User: The target is the RRM domain of eukaryotic translation initiation factor 3 subunit B from Nicotiana tabacum.

Target sequence: NILVVDNLPVVPKEKFEKLEGVVRKIYSQLGVIKEDGLWMPVDPETHKTLGYCFIEYNTPQEAELSKEKTHGYKLDRSHIFAVNMFDD

Starting antibody Fv, with heavy (HC) and light (LC) chains each numbered sequentially: VH: EVQLVESGGGLVQPGGSLRLSCAASGFTFSSYLMSWVRQAPGKGPEWVANIFSDGSITHYVDSVKGRFTISRDNAKNSLYLQMNSLRAEDTAVYYCARANEISYYLDYWGQGTLVTVSS VL: DIQMTQSPSSLSASVGDRVTVTCRASEFIYEQLNWYQQKPGKAPKVLIYAADKLESGVPSRFSGSGSGTDFTLTISSLQPEDFATYYCQQVLLFPSTFGQGTKLEIK

Advisor: All structures and binding effects discussed here are computed predictions, and none has been measured.

User: The first trial combines HC Ile102Phe with LC Leu92Asp and Leu93Ser. How does it fare?

Advisor: It ranks far lower than the start, which remains the template. HC Ile102 in CDR-H3 rests against target Gly72 and Tyr73, while the CDR-L3 leucines cover target Val22, Lys25 and Ile26. The variant has no reliable pose. Polar replacements for the leucines plausibly spoil a hydrophobic patch, though the bulkier phenylalanine could also contribute.

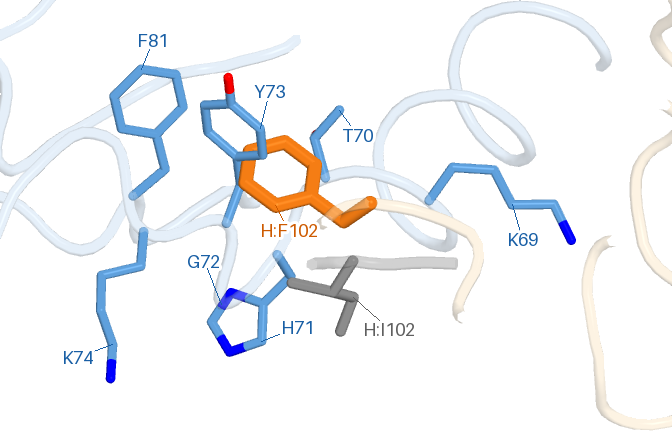
HC Ile102Phe is overlaid on the earlier pose near target Gly72 and Tyr73, with the old side chain gray, the new one orange and target residues blue. Only one of the repeated predictions is pictured each time, with dashes for its possible hydrogen bonds; the text counts only contacts that most of the models share.

User: What about HC Phe52Trp with LC Tyr30Pro and Leu92Arg?

Advisor: These substitutions are predicted to diminish binding sharply. In the template, HC Phe52 in CDR-H2 touches target Leu30 and Lys69, LC Tyr30 in CDR-L1 touches target Val22 and Leu75, and LC Leu92 shares Val22. Losing a ring and adding a charge beside that valine may be costly, but the variant's placement is too uncertain to tell.

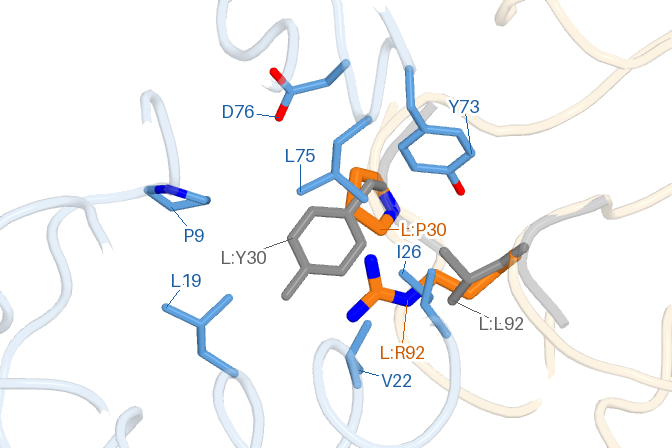
LC Leu92Arg and Tyr30Pro are overlaid on the earlier pose near target Val22 and Leu75.

User: Next come HC Ser53Tyr and Ser56Gly with LC Phe28Trp and Phe94Ile.

Advisor: The combination ranks lower, and the pose shifts. HC Tyr53 trades serine's hydrogen bond to target Lys69 for packing on target Gln29 and Leu30, and HC Gly56 loses a faint contact with target Leu65. LC Trp28 meets target Lys18 through a backbone hydrogen bond instead of packing, and LC position 94 leaves target Gln29 for Lys25. HC Phe52 also slips off target Leu30 and Lys69, so the new contacts apparently fail to compensate for a displaced CDR-H2.

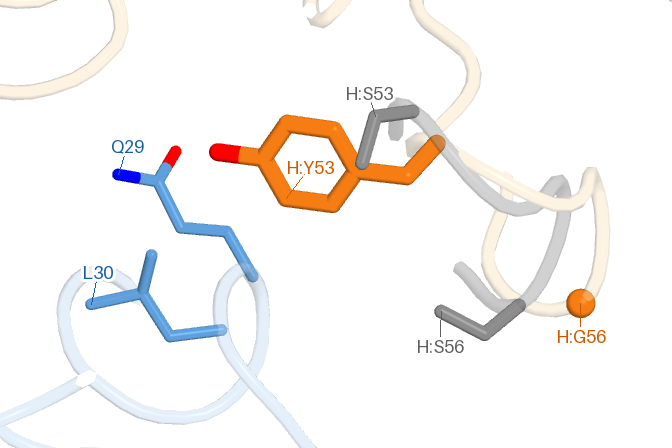
HC Ser53Tyr and Ser56Gly appear near target Gln29 and Leu30, with the old binder overlaid on the new pose.

User: What does LC Leu92Tyr do alone?

Advisor: It is predicted to be strongly deleterious. Leucine packs against target Val22, whereas tyrosine yields no dependable pose. The site probably suits a compact aliphatic side chain and cannot accommodate a long ring with a polar tip.

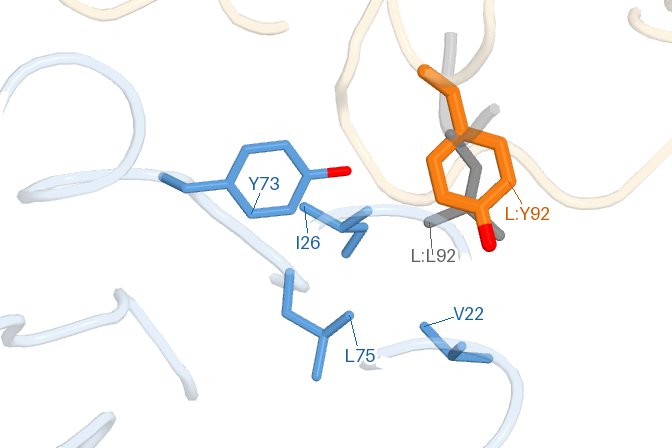
LC Leu92Tyr is shown with target Val22, Ile26, Tyr73 and Leu75.

User: And HC Phe52Tyr, Ser103Gln and Tyr104Arg together?

Advisor: This variant ranks higher and becomes the template. HC Tyr52 keeps the ring against target Leu30 and Lys69, HC position 103 has no stable target contact before or after, and HC Arg104 only grazes target Tyr73, on which the tyrosine packs. These contacts do not explain the gain, and no single substitution can take the credit.

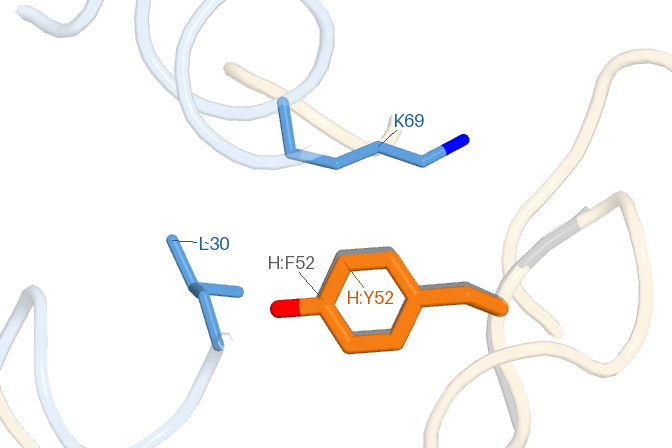
HC Phe52Tyr is shown beside target Leu30 and Lys69.

User: What happens with HC Ile57Gly?

Advisor: Predicted binding diminishes. Isoleucine covers target Leu30 and Leu65, and glycine reaches neither. HC Ser53 also loses its hydrogen bond to target Lys69, and HC Ser56 its contact with target Leu65, suggesting that this hydrophobic side chain helps seat CDR-H2.

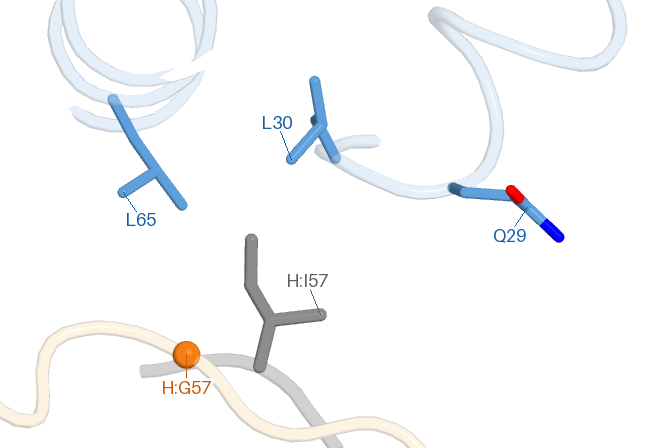
HC Ile57Gly is shown with target Gln29, Leu30 and Leu65.

User: How about HC Ile57Phe and Glu101His with LC Phe28Leu and Glu31Gly?

Advisor: The set ranks far below the template. HC His101 offers target Lys69 a hydrogen bond in place of a salt bridge. LC Gly31 keeps the backbone hydrogen bond with target Leu75 but loses glutamate's contacts with target Asp76 and Arg77, including a salt bridge to the arginine. LC Leu28 lets go of target Lys18, and HC Phe57 touches target Leu30 and Gly31 but no longer Leu65. Removing acidic partners of the target's basic residues is a plausible cause, though it is not isolated.

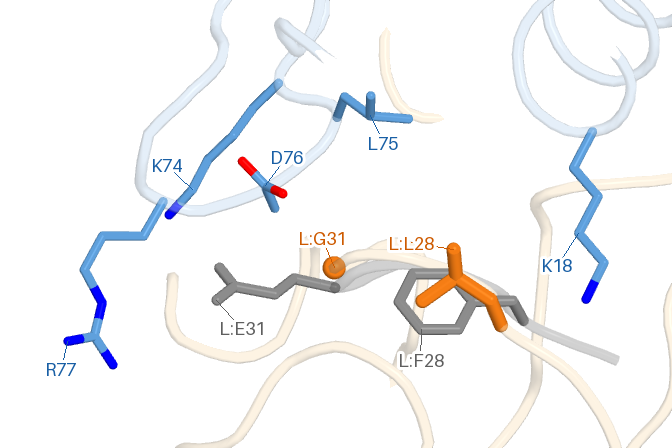
LC Glu31Gly and Phe28Leu are shown with target Lys18, Leu75, Asp76 and Arg77.

User: What is the effect of HC Ile102Leu?

Advisor: It is predicted to boost binding and is carried forward. In this template, isoleucine contacts target Lys69, Thr70, Gly72 and Tyr73, and leucine keeps all but Lys69. HC Tyr52 also leaves target Leu30, and LC Glu31 loses its backbone bond with target Leu75. The gain is thus not from added contacts; leucine, which branches farther from the backbone, may simply fit better.

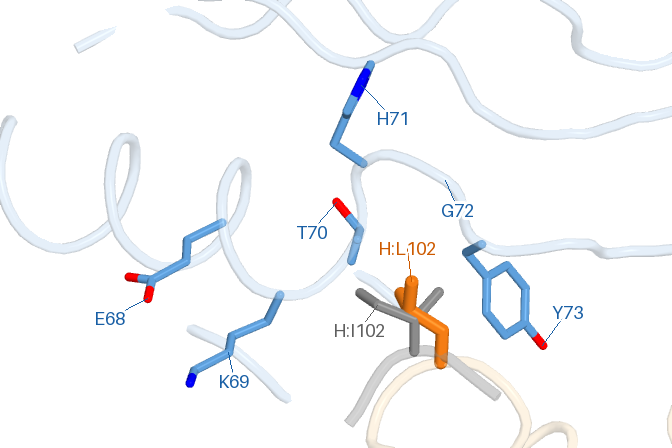
HC Ile102Leu is shown against target residues Glu68 through Tyr73.

User: And LC Phe94Tyr?

Advisor: The predicted effect is neutral, so the template stays. Both residues pack on target Gln29 and hydrogen-bond to it through their backbone, which leaves the added hydroxyl no evident role.

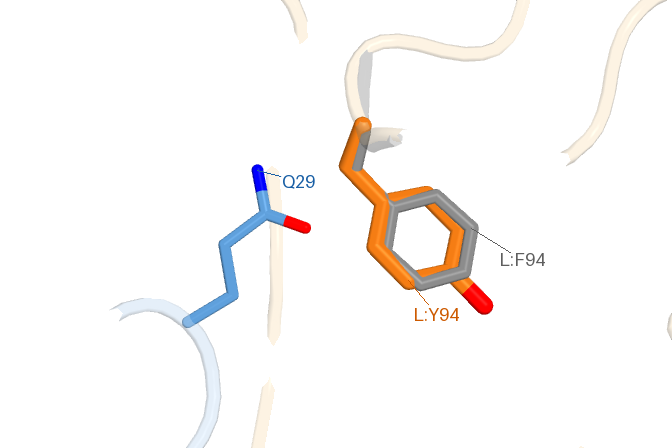
LC Phe94Tyr is shown beside target Gln29.

User: What about HC Tyr105Ala?

Advisor: It ranks about level with the template and is not kept. Neither side chain at this CDR-H3 position holds a contact with the target. LC Phe94 stops packing on target Gln29, at no apparent cost.

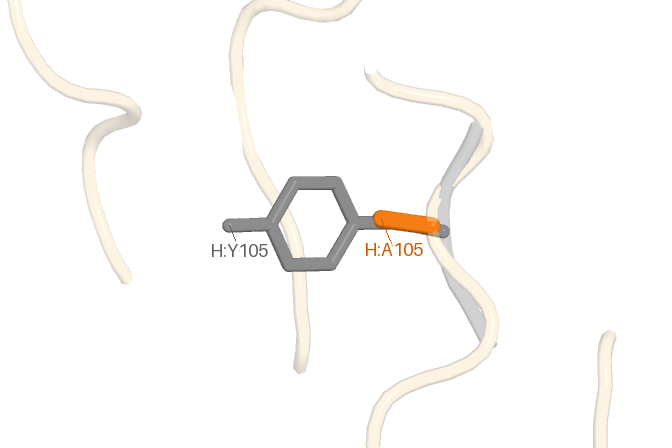
HC Tyr105Ala is shown with no target residue close enough to draw.

User: How does LC Glu55Gln compare?

Advisor: The ranking is essentially unchanged, and the template stands. This CDR-L2 position makes no lasting target contact as either residue, so its charge seems to matter little.

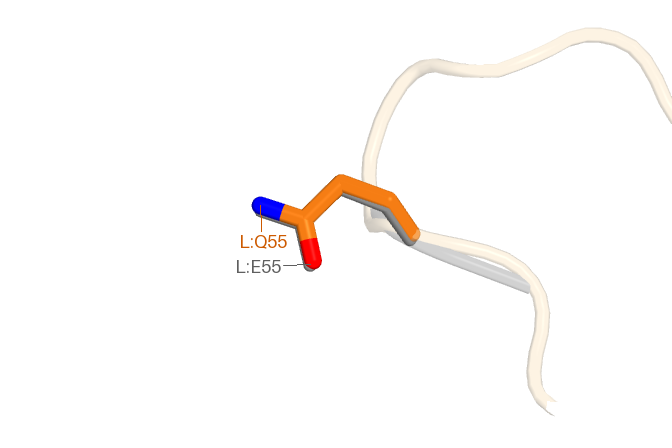
LC Glu55Gln is shown without any target residue in drawing range.

User: What comes of HC Tyr52Leu and Leu102Ala with LC Tyr30Pro and Phe94Tyr?

Advisor: Together they are predicted to be highly deleterious, and no trustworthy pose emerges. They remove the HC ring on target Lys69, shorten the side chain on target Thr70, Gly72 and Tyr73, and take the LC ring off target Val22 and Leu75. LC Phe94Tyr is neutral alone, so suspicion falls on the other three.

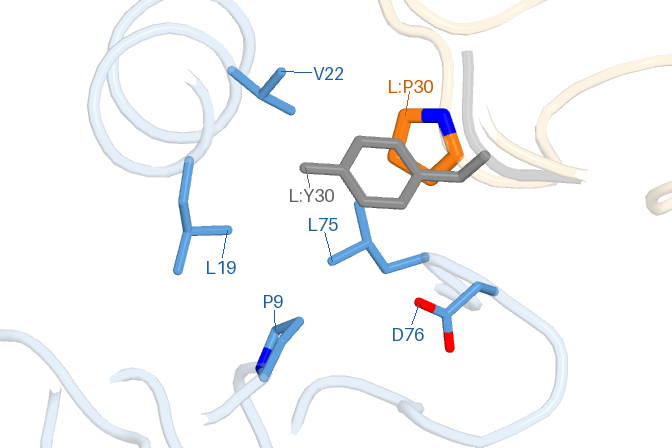
LC Tyr30Pro is shown with target Pro9, Leu19, Val22, Leu75 and Asp76.

User: And HC Ser53Thr and Ser56Gly with LC Leu93Ile?

Advisor: That variant ranks lower. HC Thr53 hydrogen-bonds to target Lys69, which serine only brushes in this template, but HC Asp54 loses its salt bridge to that lysine, along with an unfavorable approach to target Glu68. HC Gly56 gives up target Leu65, and LC Ile93 keeps target Lys25 but not Ile26. The lost packing and salt bridge may outweigh the gains.

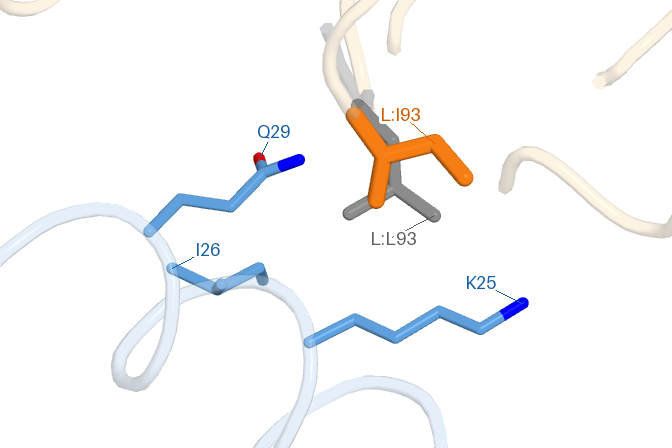
LC Leu93Ile is shown with target Lys25, Ile26 and Gln29.

User: What about HC Tyr52Gly, Ser53Asp and Leu102Val?

Advisor: They are predicted to diminish binding greatly, leaving the pose unresolved. Glycine removes the ring from target Lys69, and valine has less reach toward target Thr70, Gly72 and Tyr73. Aspartate might pair with that lysine, but it also crowds negative charge beside HC Asp54. Their effects cannot be separated.

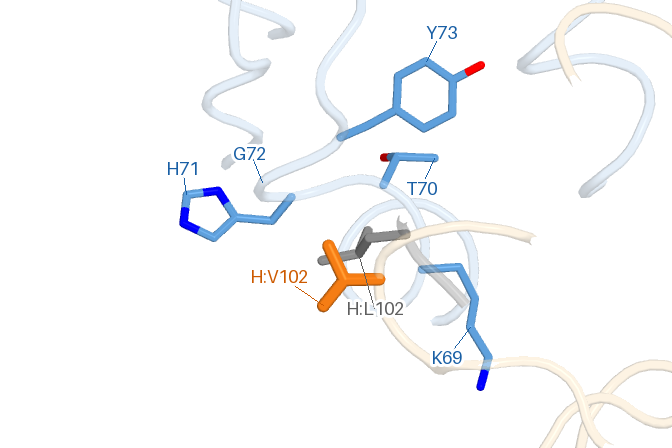
HC Leu102Val is shown with target residues Lys69 through Tyr73.

User: Next are HC Tyr52Leu, Ile57Leu and Leu102Lys with LC Lys53Asn.

Advisor: The result ranks much lower, with a shifted pose. HC Leu52 moves from target Lys69 to Leu30, and HC Leu57 from target Leu30 and Leu65 to Gln29. HC Lys102 abandons leucine's patch, lying against target Lys69 and hydrogen-bonding to the target His71 backbone. LC Asn53 removes a like-charge pairing with target Lys74, but HC Asp54 loses its salt bridge to target Lys69. The disrupted heavy-chain packing probably dominates.

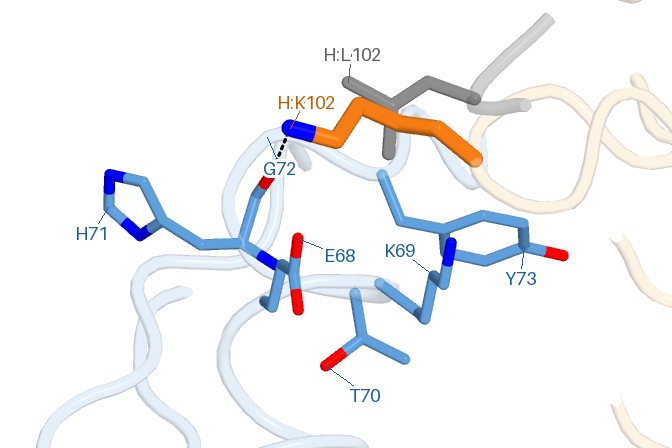
HC Leu102Lys is shown with target residues Glu68 through Tyr73.

User: How does HC Tyr105Ala fare with LC Asp52Tyr, Glu55Gln and Phe94Tyr?

Advisor: The combination is predicted to be beneficial and becomes the template. LC Tyr52 in CDR-L2 packs on target Arg77 in place of aspartate's salt bridge, and LC Glu31 regains its backbone bond with target Leu75. HC Ala105 and LC Gln55 make no stable target contact, and LC Tyr94 holds target Gln29 as before. Those three are each neutral alone, which points to Asp52Tyr, since an aromatic ring can lie favorably against arginine. A joint effect remains possible.

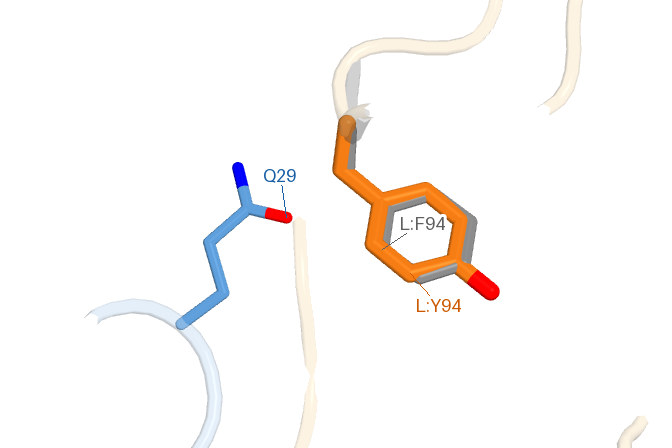
LC Phe94Tyr is shown next to target Gln29.

User: And HC Ile57Leu by itself?

Advisor: It is predicted to be neutral, so isoleucine stays. Leucine covers the same target Leu30 and Leu65, although HC His59 stops packing on target Gln29. Either aliphatic residue appears to fill the site.

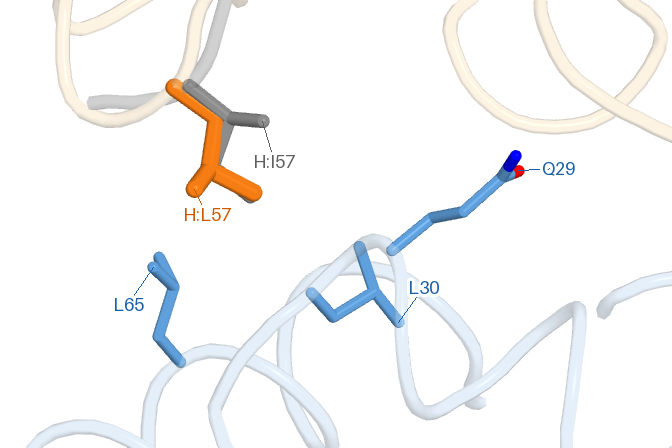
HC Ile57Leu is shown with target Gln29, Leu30 and Leu65.

User: Which design is best overall, and what does this target want?

Advisor: The best is the current template, which ranks far higher than the start and has a confidently predicted interface. It carries HC Phe52Tyr, Ile102Leu, Ser103Gln, Tyr104Arg and Tyr105Ala, with LC Asp52Tyr, Glu55Gln and Phe94Tyr.

Final sequence: VH: EVQLVESGGGLVQPGGSLRLSCAASGFTFSSYLMSWVRQAPGKGPEWVANIYSDGSITHYVDSVKGRFTISRDNAKNSLYLQMNSLRAEDTAVYYCARANELQRALDYWGQGTLVTVSS VL: DIQMTQSPSSLSASVGDRVTVTCRASEFIYEQLNWYQQKPGKAPKVLIYAAYKLQSGVPSRFSGSGSGTDFTLTISSLQPEDFATYYCQQVLLYPSTFGQGTKLEIK

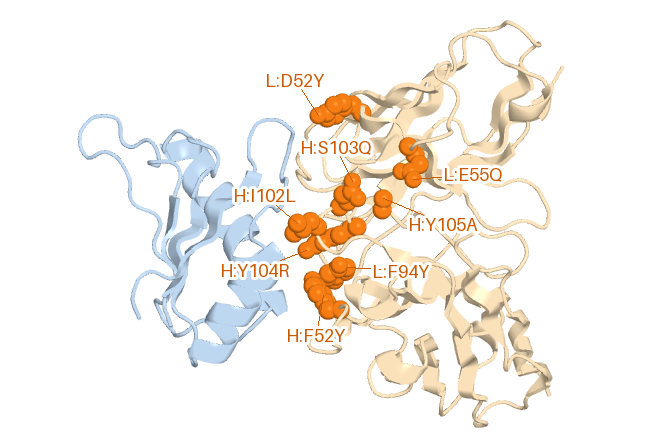
The whole final complex is shown with the target pale blue, the binder pale orange and side chains that differ from the start as orange spheres.

The predictions favor well-fitted aliphatic side chains: LC Leu92 on target Val22, HC Leu102 on target Thr70, Gly72 and Tyr73, and isoleucine or leucine at HC 57 on target Leu30 and Leu65. Evidence from combined substitutions also supports keeping LC Tyr30 on target Val22 and Leu75, and LC Leu93 on target Lys25 and Ile26.

The target's basic residues appear to suit acids and rings together. Target Lys69 meets HC Asp54, Glu101 and Tyr52, while target Arg77 meets LC Glu31 and Tyr52. Phenylalanine or tyrosine serves at LC 94 against target Gln29, and HC 105 and LC 55 tolerate the changes tried.

The predictions argue most directly against tyrosine at LC 92 and glycine at HC 57. Less certainly, they disfavor charge at LC 92 or HC 102, shrinking HC 102, proline at LC 30, glycine at HC 56, and losing the ring at HC 52 or the acids at HC 101 and LC 31.